Target, molybdenum cofactor biosynthesis protein B from Staphylococcus aureus: MGEHQNVKLNRTVKAAVLTVSDTRDFVTDKGGQCVRQLLQADDVEVSDAHYTIVKDEKVAITTQVKKWLEEDIDVIITTGGTGIAQRDVTIEAVKPLLTKEIEGFGELFRYLSYVEDVGTRALLSRAVAGTVNNKLIFSIPGSTGAVKLALEKLIKPELNHLIHELTK

Starting design, an 82-residue minibinder: SLEEEFANMNYEEQKKALKKLSKRDDKKALKDLNAYMRGYAKYLERQLKQAKTKEERKKVWKQFEKLYKKMMDVLVKILKNN

Here is the predicted structure of the unmutated complex.
Amino acid sequence: MGEHQNVKLNRTVKAAVLTVSDTRDFVTDKGGQCVRQLLQADDVEVSDAHYTIVKDEKVAITTQVKKWLEEDIDVIITTGGTGIAQRDVTIEAVKPLLTKEIEGFGELFRYLSYVEDVGTRALLSRAVAGTVNNKLIFSIPGSTGAVKLALEKLIKPELNHLIHELTK
Amino acid sequence: SLEEEFANMNYEEQKKALKKLSKRDDKKALKDLNAYMRGYAKYLERQLKQAKTKEERKKVWKQFEKLYKKMMDVLVKILKNN
Repeated sequence: MGEHQNVKLNRTVKAAVLTVSDTRDFVTDKGGQCVRQLLQADDVEVSDAHYTIVKDEKVAITTQVKKWLEEDIDVIITTGGTGIAQRDVTIEAVKPLLTKEIEGFGELFRYLSYVEDVGTRALLSRAVAGTVNNKLIFSIPGSTGAVKLALEKLIKPELNHLIHELTK
Repeated sequence: SLEEEFANMNYEEQKKALKKLSKRDDKKALKDLNAYMRGYAKYLERQLKQAKTKEERKKVWKQFEKLYKKMMDVLVKILKNN
């Protein structure tokens, strides 16, 4: 039977991308552009209305994320603001919003970052994943290396499966 | 700890542990999956340190892809039960 081999989502997955940066704009945001491009390569929809940049401020982050949580969006990916400096507040903004946190995602991401990307600087790399109702949120670092690692190794391989199972 | 136990399992034992976890419907199942994911990070580190050639590293990454897929299958089942 061909049906088992054709199990995939029968609709377009819709994603939103939030870059958290005090300094980037739409031209210079290589990380956010990379997230959008990698998602679009798997036919995930990221409209212009669902890609934006906010400052490293908790209220700016939570306001935008909460707005998108009320829209027809399956997954929100934030990039940037995940280090350990005082202005790195993305994890602190996003984590309290999660109904269920996938705590192992952050640990696995840090280890993969250690071996494949930044070496010992991985100790400074935070990431979080979880759900709010039937929607997924991923918060990852802003560098293109971190974006490629998270998207290619952890998020994209399972995104359609996770969304399909959460929404059916 | 479940983290340390999983890190010290071989691939077949890890598959069995994940299969057992996939049948649970209690609220601690997600916590245990998270512990297994942390343990797998330690396991992967050991395997990549032992891999001396590009071919050996490729095998380690192929095994990672298979086990990560099983972890996500378990995650979906846990999330649907809660």

The site was mostly helical. Binder helix 3 lay along the target from I102 to V115, while helix 4 ran from target E116, across L154 and E158, to E165 and K100. The surface mixed hydrophobic side chains with glutamates and lysines. All structures and binding effects described here were computed, not measured.

Trial 1 made the binder substitution L75Y in helix 4, where leucine rested against target I102. On a quick pass, it seemed likely to hurt predicted binding, and the starting design remained the current lead. The variant could not be placed reliably on the target, so poor fit of the larger, polar ring was only a guess.

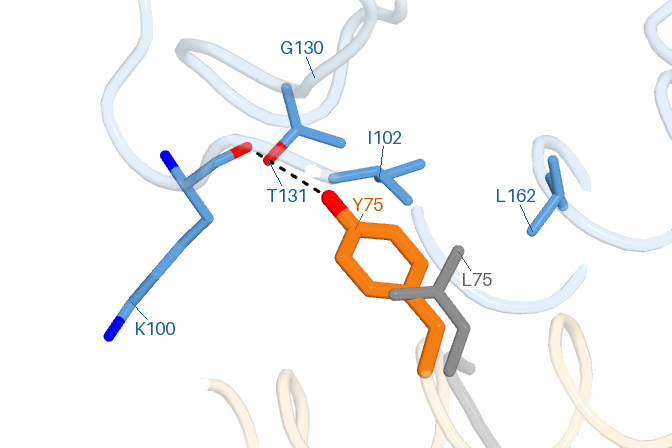
L75Y, with the old side chain in gray, the new one in orange, and target K100, I102, T131 and L162 in blue. Dashes in these pictures mark polar contacts in a single prediction; the description keeps to bonds found in a majority of the models.

Trial 2 tested V76I, at a helix 4 valine touching target H161, L162 and E165. In a word, the prediction was neutral, and the substitution was not kept. Isoleucine met the same residues, suggesting that its extra carbon was tolerated but added little.

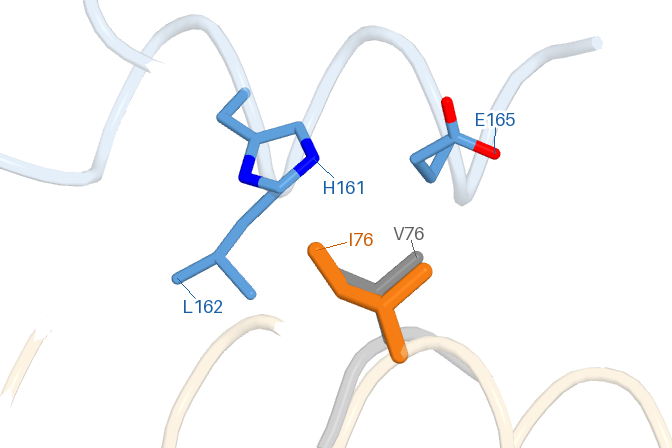
V76I beside target H161, L162 and E165.

Trial 3, W61D, replaced a helix 4 tryptophan lying across target L112, E116 and K153. The computed effect on binding was unfavorable, so W61 stayed. No dependable bound structure emerged. Aspartate would plausibly leave target L112 uncovered and bring negative charge near E116.

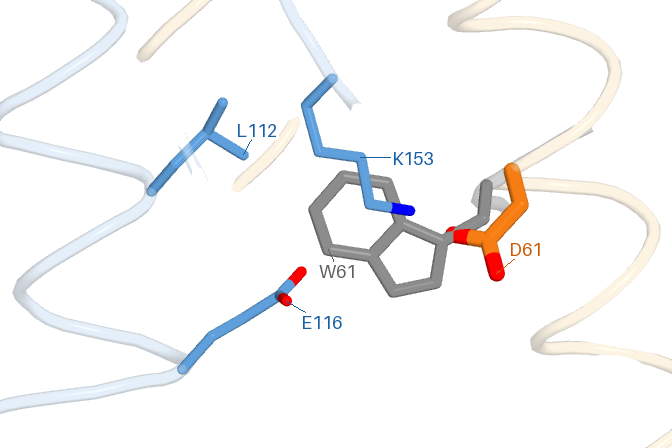
W61D with target L112, E116 and K153.

Trial 4, K69E, reversed the charge of a helix 4 lysine that only grazed target E158. Predicted affinity rose, and the variant became the current lead. The glutamate lay against target G2, E3 and H4 and hydrogen-bonded to the backbone of E3 and H4. This hold on the target's N-terminus apparently outweighed repulsion from its E3 and E158.

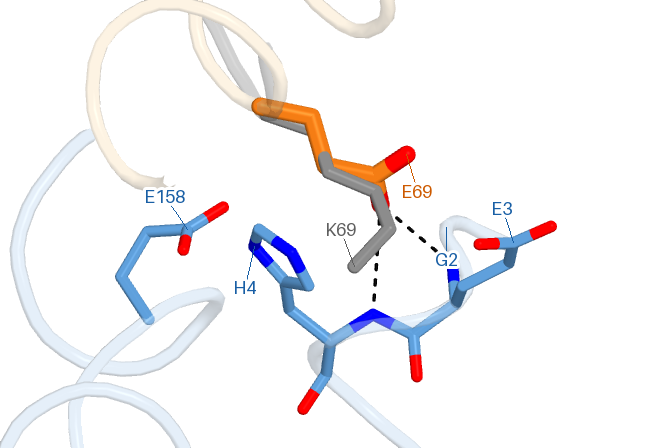
K69E with target G2, E3, H4 and E158.

Trial 5 introduced L48F in helix 3, where leucine contacted target V115. Modelled binding was stronger, and F48 joined E69 in the current lead. Phenylalanine kept the same partner, while binder F64 gained target L112 and some helix 3 contacts lapsed. The broader ring may have covered the hydrophobic valine more fully.

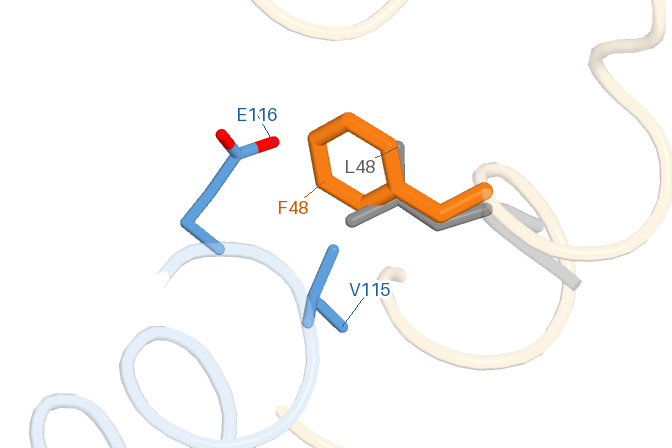
L48F near target V115 and E116.

Trial 6 combined E45Q in helix 3 with W61H. E45 had leaned on target Y111, and W61 had covered target L112, E116 and K153, with a hydrogen bond to E116. At a glance, the pair seemed to hurt predicted binding, and it was dropped. Q45 only brushed target Y111 and Y114, and H61 scarcely reached target V115 and E116. Lost packing was the likely cause, though the two effects could not be separated.

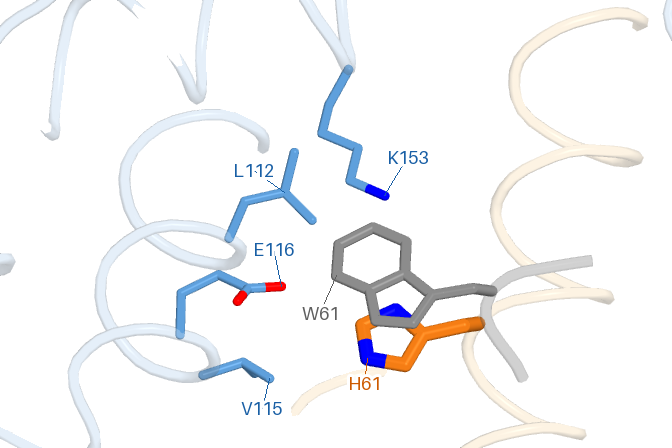
W61H with target L112, V115, E116 and K153.

Trial 7, N34S, shortened a helix 3 asparagine that hydrogen-bonded to the backbone of target E103 and G104. The one-word summary of the prediction was neutral, and N34 stayed. Serine bonded to the same stretch of backbone, so either small polar side chain appeared to serve.

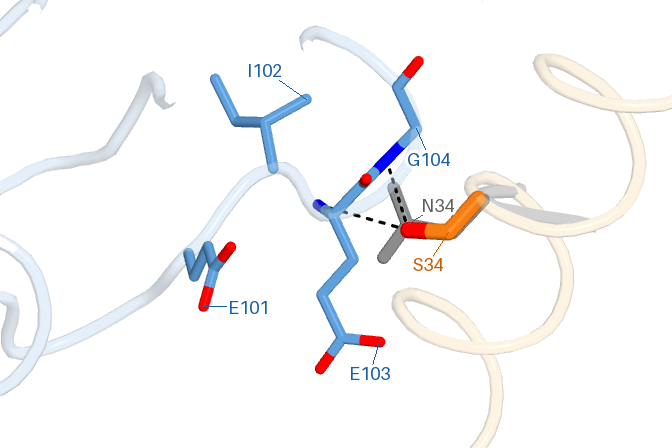
N34S beside target E101 to G104.

Trial 8, Y68F, removed the hydroxyl from a helix 4 tyrosine that sat among target L108, L154 and E158 and hydrogen-bonded to the L154 backbone. The predicted effect was unfavorable, and the current lead stood. Phenylalanine kept the packing partners but could not make the bond, which pointed to the hydroxyl as an anchor for the ring.

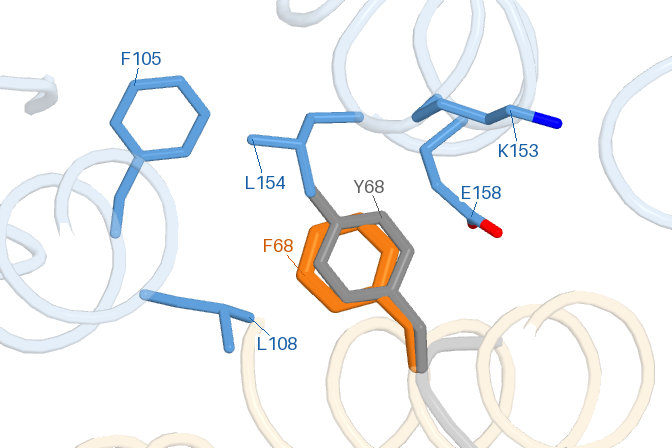
Y68F among target F105, L108, L154 and E158.

Trial 9 made K80R near the end of helix 4, where lysine formed a salt bridge with target E165 and lay close to target K168. Computed affinity stayed level, and K80 was retained. Arginine preserved the bridge, bonded to the target E165 backbone and touched K168, so the two positive residues seemed interchangeable here.

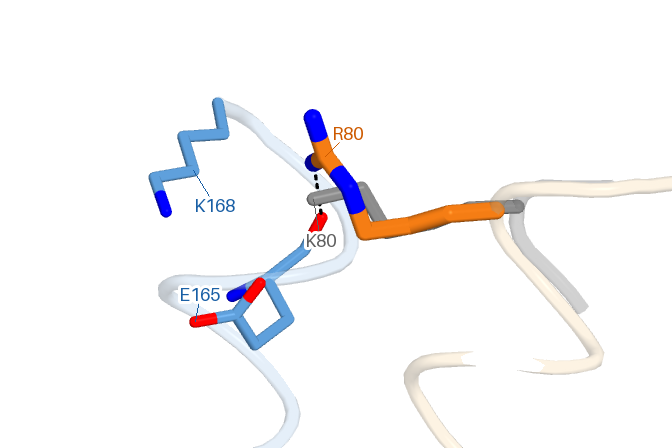
K80R with target E165 and K168.

Trial 10 paired E45V with Y68V, replacing the glutamate on target Y111 and the tyrosine on target L108, L154 and E158. Predicted binding was far weaker, and neither was kept. The bound arrangement was too uncertain to read. Valine lacks tyrosine's reach and hydroxyl, and its branching suits helices poorly, so either substitution could have contributed.

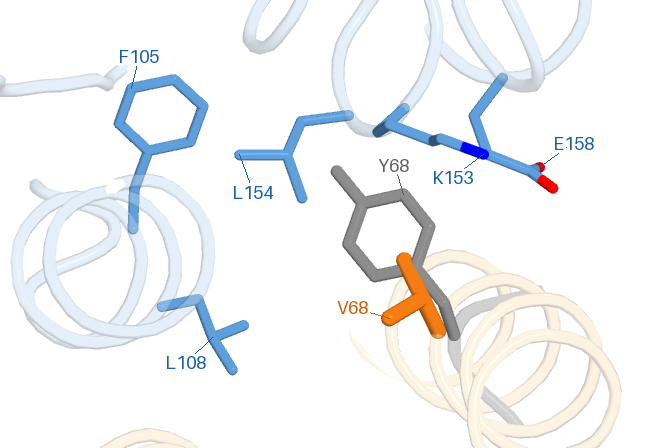
Y68V with target F105, L108, L154 and E158.

Trial 11 tried V76L, at a valine that touched target L162 and E165 in the current lead. A quick look at the prediction suggested it hurt binding, and it was set aside. Leucine also reached target H161, but binder W61 lost target E116 and binder A41 lost target L108. Since isoleucine had been tolerated, leucine's shape may have mattered more than its volume, nudging the helices out of position.

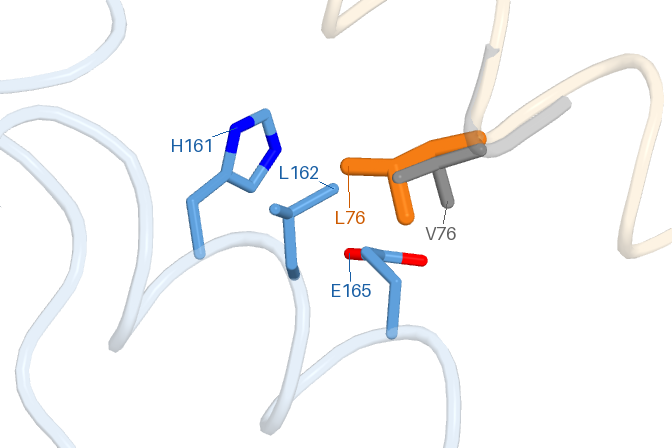
V76L against target H161, L162 and E165.

Trial 12 combined E69K, restoring the original lysine, with V76A. E69 had held the target's N-terminal backbone, and V76 had met target L162 and E165. In a word, the prediction was better, and this variant, still carrying F48, became the current lead. K69 lay against target E158, and A76 against target H161 and E165. Binder M37, L75 and L79 gained target L108, L162 and T131, respectively, although binder K80 lost its salt bridge. Alanine may have let helix 4 settle closer, but this trial alone could not assign the credit.

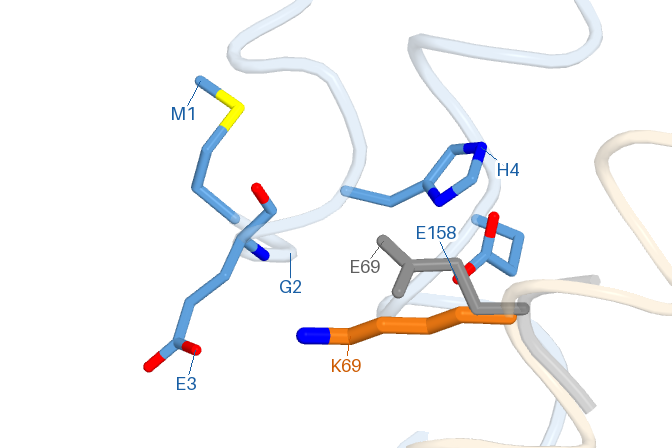
E69K with target M1 to H4 and E158.

Trial 13 joined W61E to K80R. The tryptophan had spanned target L112, E116 and K153, while the lysine now merely sat near target K168. The computed effect was strongly unfavorable, and both were discarded. E61 hardly met target K153, and binder R57 lost its salt bridge to target E116, though R80 formed one with target E165. The earlier single substitutions K80R and W61D made loss of the tryptophan the likelier cause.

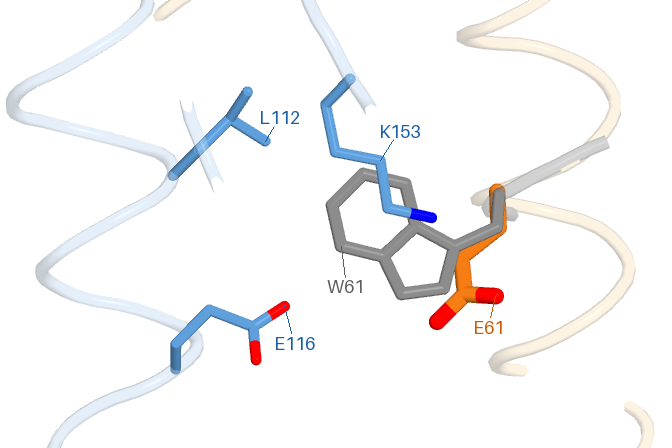
W61E near target L112, E116 and K153.

Trial 14 repeated Y68F on the current lead, where tyrosine still touched target L108, L154 and E158 and bonded to the L154 backbone. Predicted affinity fell, so Y68 stayed. The ring lost both the hydrogen bond and its contact with target E158, supporting a role for the hydroxyl in a second background.

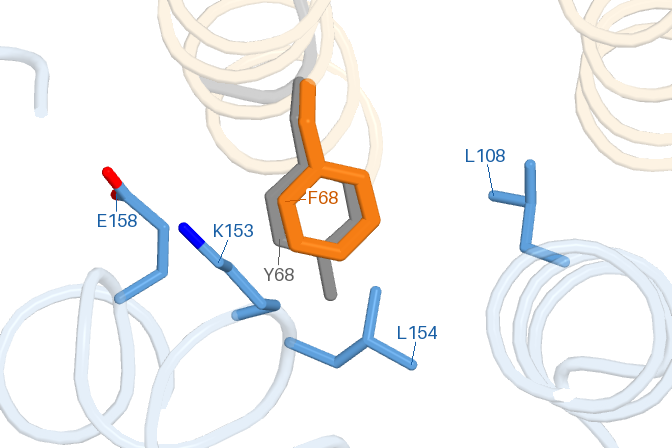
Y68F with target L108, K153, L154 and E158.

Trial 15 made L75T, at a leucine now bridging target I102 and L162. Modelled binding was weaker, and the current lead was unchanged. Threonine reached only I102, and binder R57 and W61 lost their polar links to target E116. A short, polar side chain probably underfilled this hydrophobic spot.

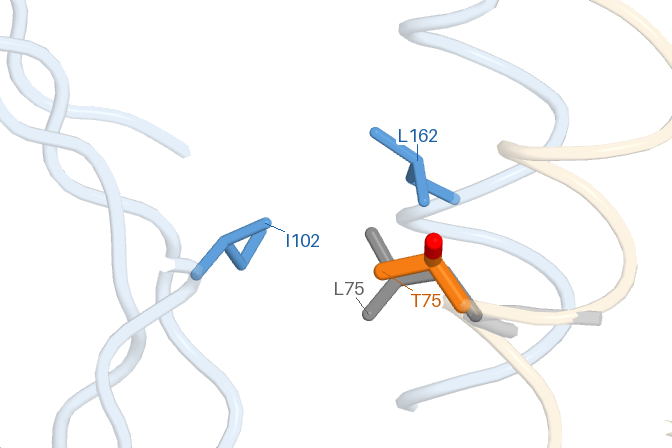
L75T beside target I102 and L162.

Trial 16, A76V, put valine back where alanine touched target H161 and E165. On first reading, it seemed to hurt predicted binding, and A76 was kept. Valine picked up target L162, but binder L75 lost that residue and binder D73 lost its hydrogen bond to target H161. This isolated a benefit of alanine with K69 present, perhaps because it left room for its neighbors to reach the target.

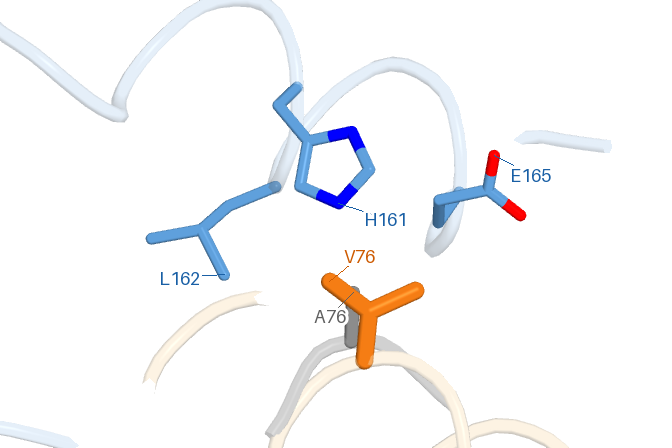
A76V with target H161, L162 and E165.

Trial 17, L75F, replaced the leucine on target I102 and L162 with an aromatic residue. Summed up in a word, the prediction was worse, and L75 stayed. Phenylalanine kept target I102 but traded L162 for T131, which binder L79 then lost. Binder D73 and A76 also parted from target H161. Taken with tyrosine and threonine, this suggested a space best suited to a medium aliphatic side chain.

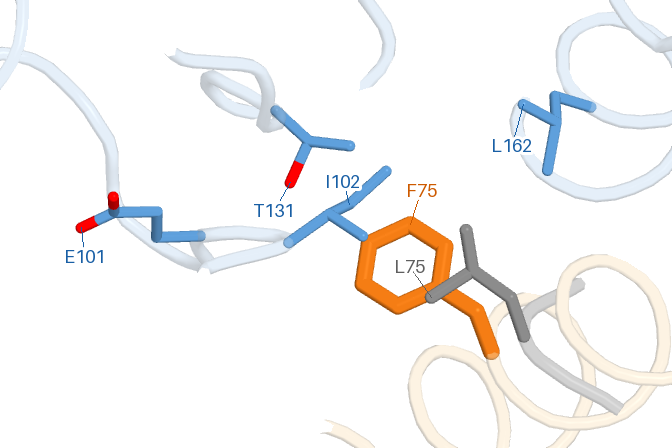
L75F among target E101, I102, T131 and L162.

Trial 18 combined M37F and L44F in helix 3. M37 had lain over target I102, G104 and L108, and L44 against target Y111. The predicted effect on binding was highly unfavorable, and neither was carried forward. There was no trustworthy complex to explain it. Rigid rings might have crowded the helix off the surface, but neither substitution was tested alone.

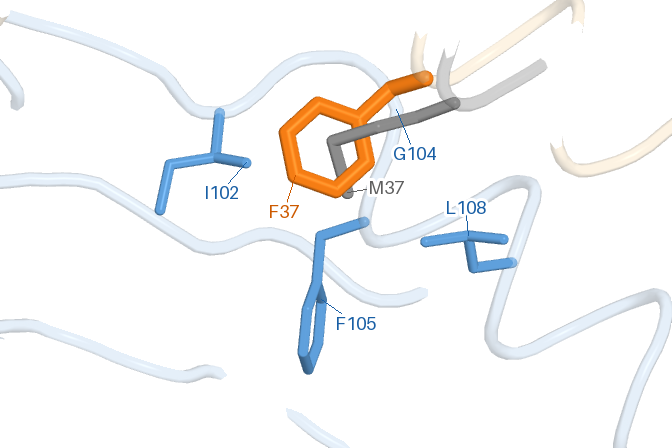
M37F with target I102, G104, F105 and L108.

Trial 19, N82D, changed the binder's C-terminal residue, which touched target K100 and hydrogen-bonded to it through its own backbone. Expected affinity held level with the current lead, and N82 stayed. Aspartate formed a salt bridge with target K100, while binder K69 and D73 lost target E158 and H161, respectively. Those losses may have offset the bridge, or an ion pair at a loose chain end may have been worth little.

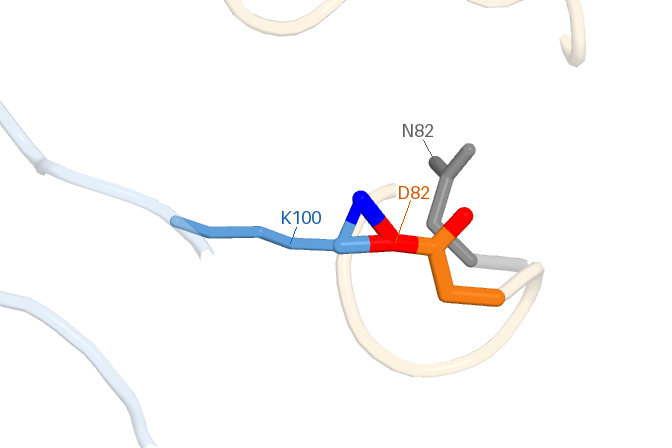
N82D beside target K100.

The best design overall came from trial 12: SLEEEFANMNYEEQKKALKKLSKRDDKKALKDLNAYMRGYAKYLERQFKQAKTKEERKKVWKQFEKLYKKMMDVLAKILKNN

It differed from the start only by L48F and V76A, since K69E had been adopted and later reversed. Its predicted binding was far better than that of the starting design, and its interface was modelled with moderate confidence.

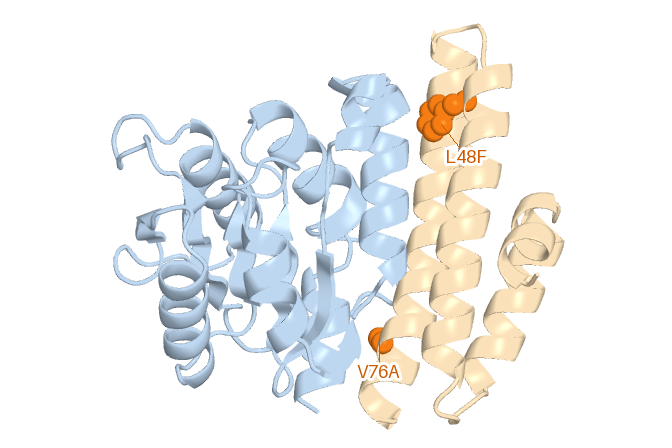
The whole final complex, with the target in pale blue, the binder in pale orange, and the L48F and V76A side chains as orange spheres.

The predictions favored aromatic residues over the target's hydrophobic helical face: binder F48 on target V115, binder W61 across target L112, E116 and K153, and binder Y68 on target L108 with its hydroxyl bonded to the L154 backbone. Farther along helix 4 they favored a compact fit, with leucine at binder position 75 against target I102 and L162, and alanine at 76 facing target H161 and E165. On helix 3, asparagine or serine at 34 could bond to the target backbone, and M37 with L44 fared much better than a pair of phenylalanines.

Charge gave less consistent guidance. Glutamate at binder position 69 improved predicted binding in one background but was absent from the best design, and K80R and N82D alone made little difference. The predictions argued against an acidic residue at binder position 61, loss of the hydroxyl at 68, a ring or threonine at 75, and larger aliphatic residues in place of alanine at 76.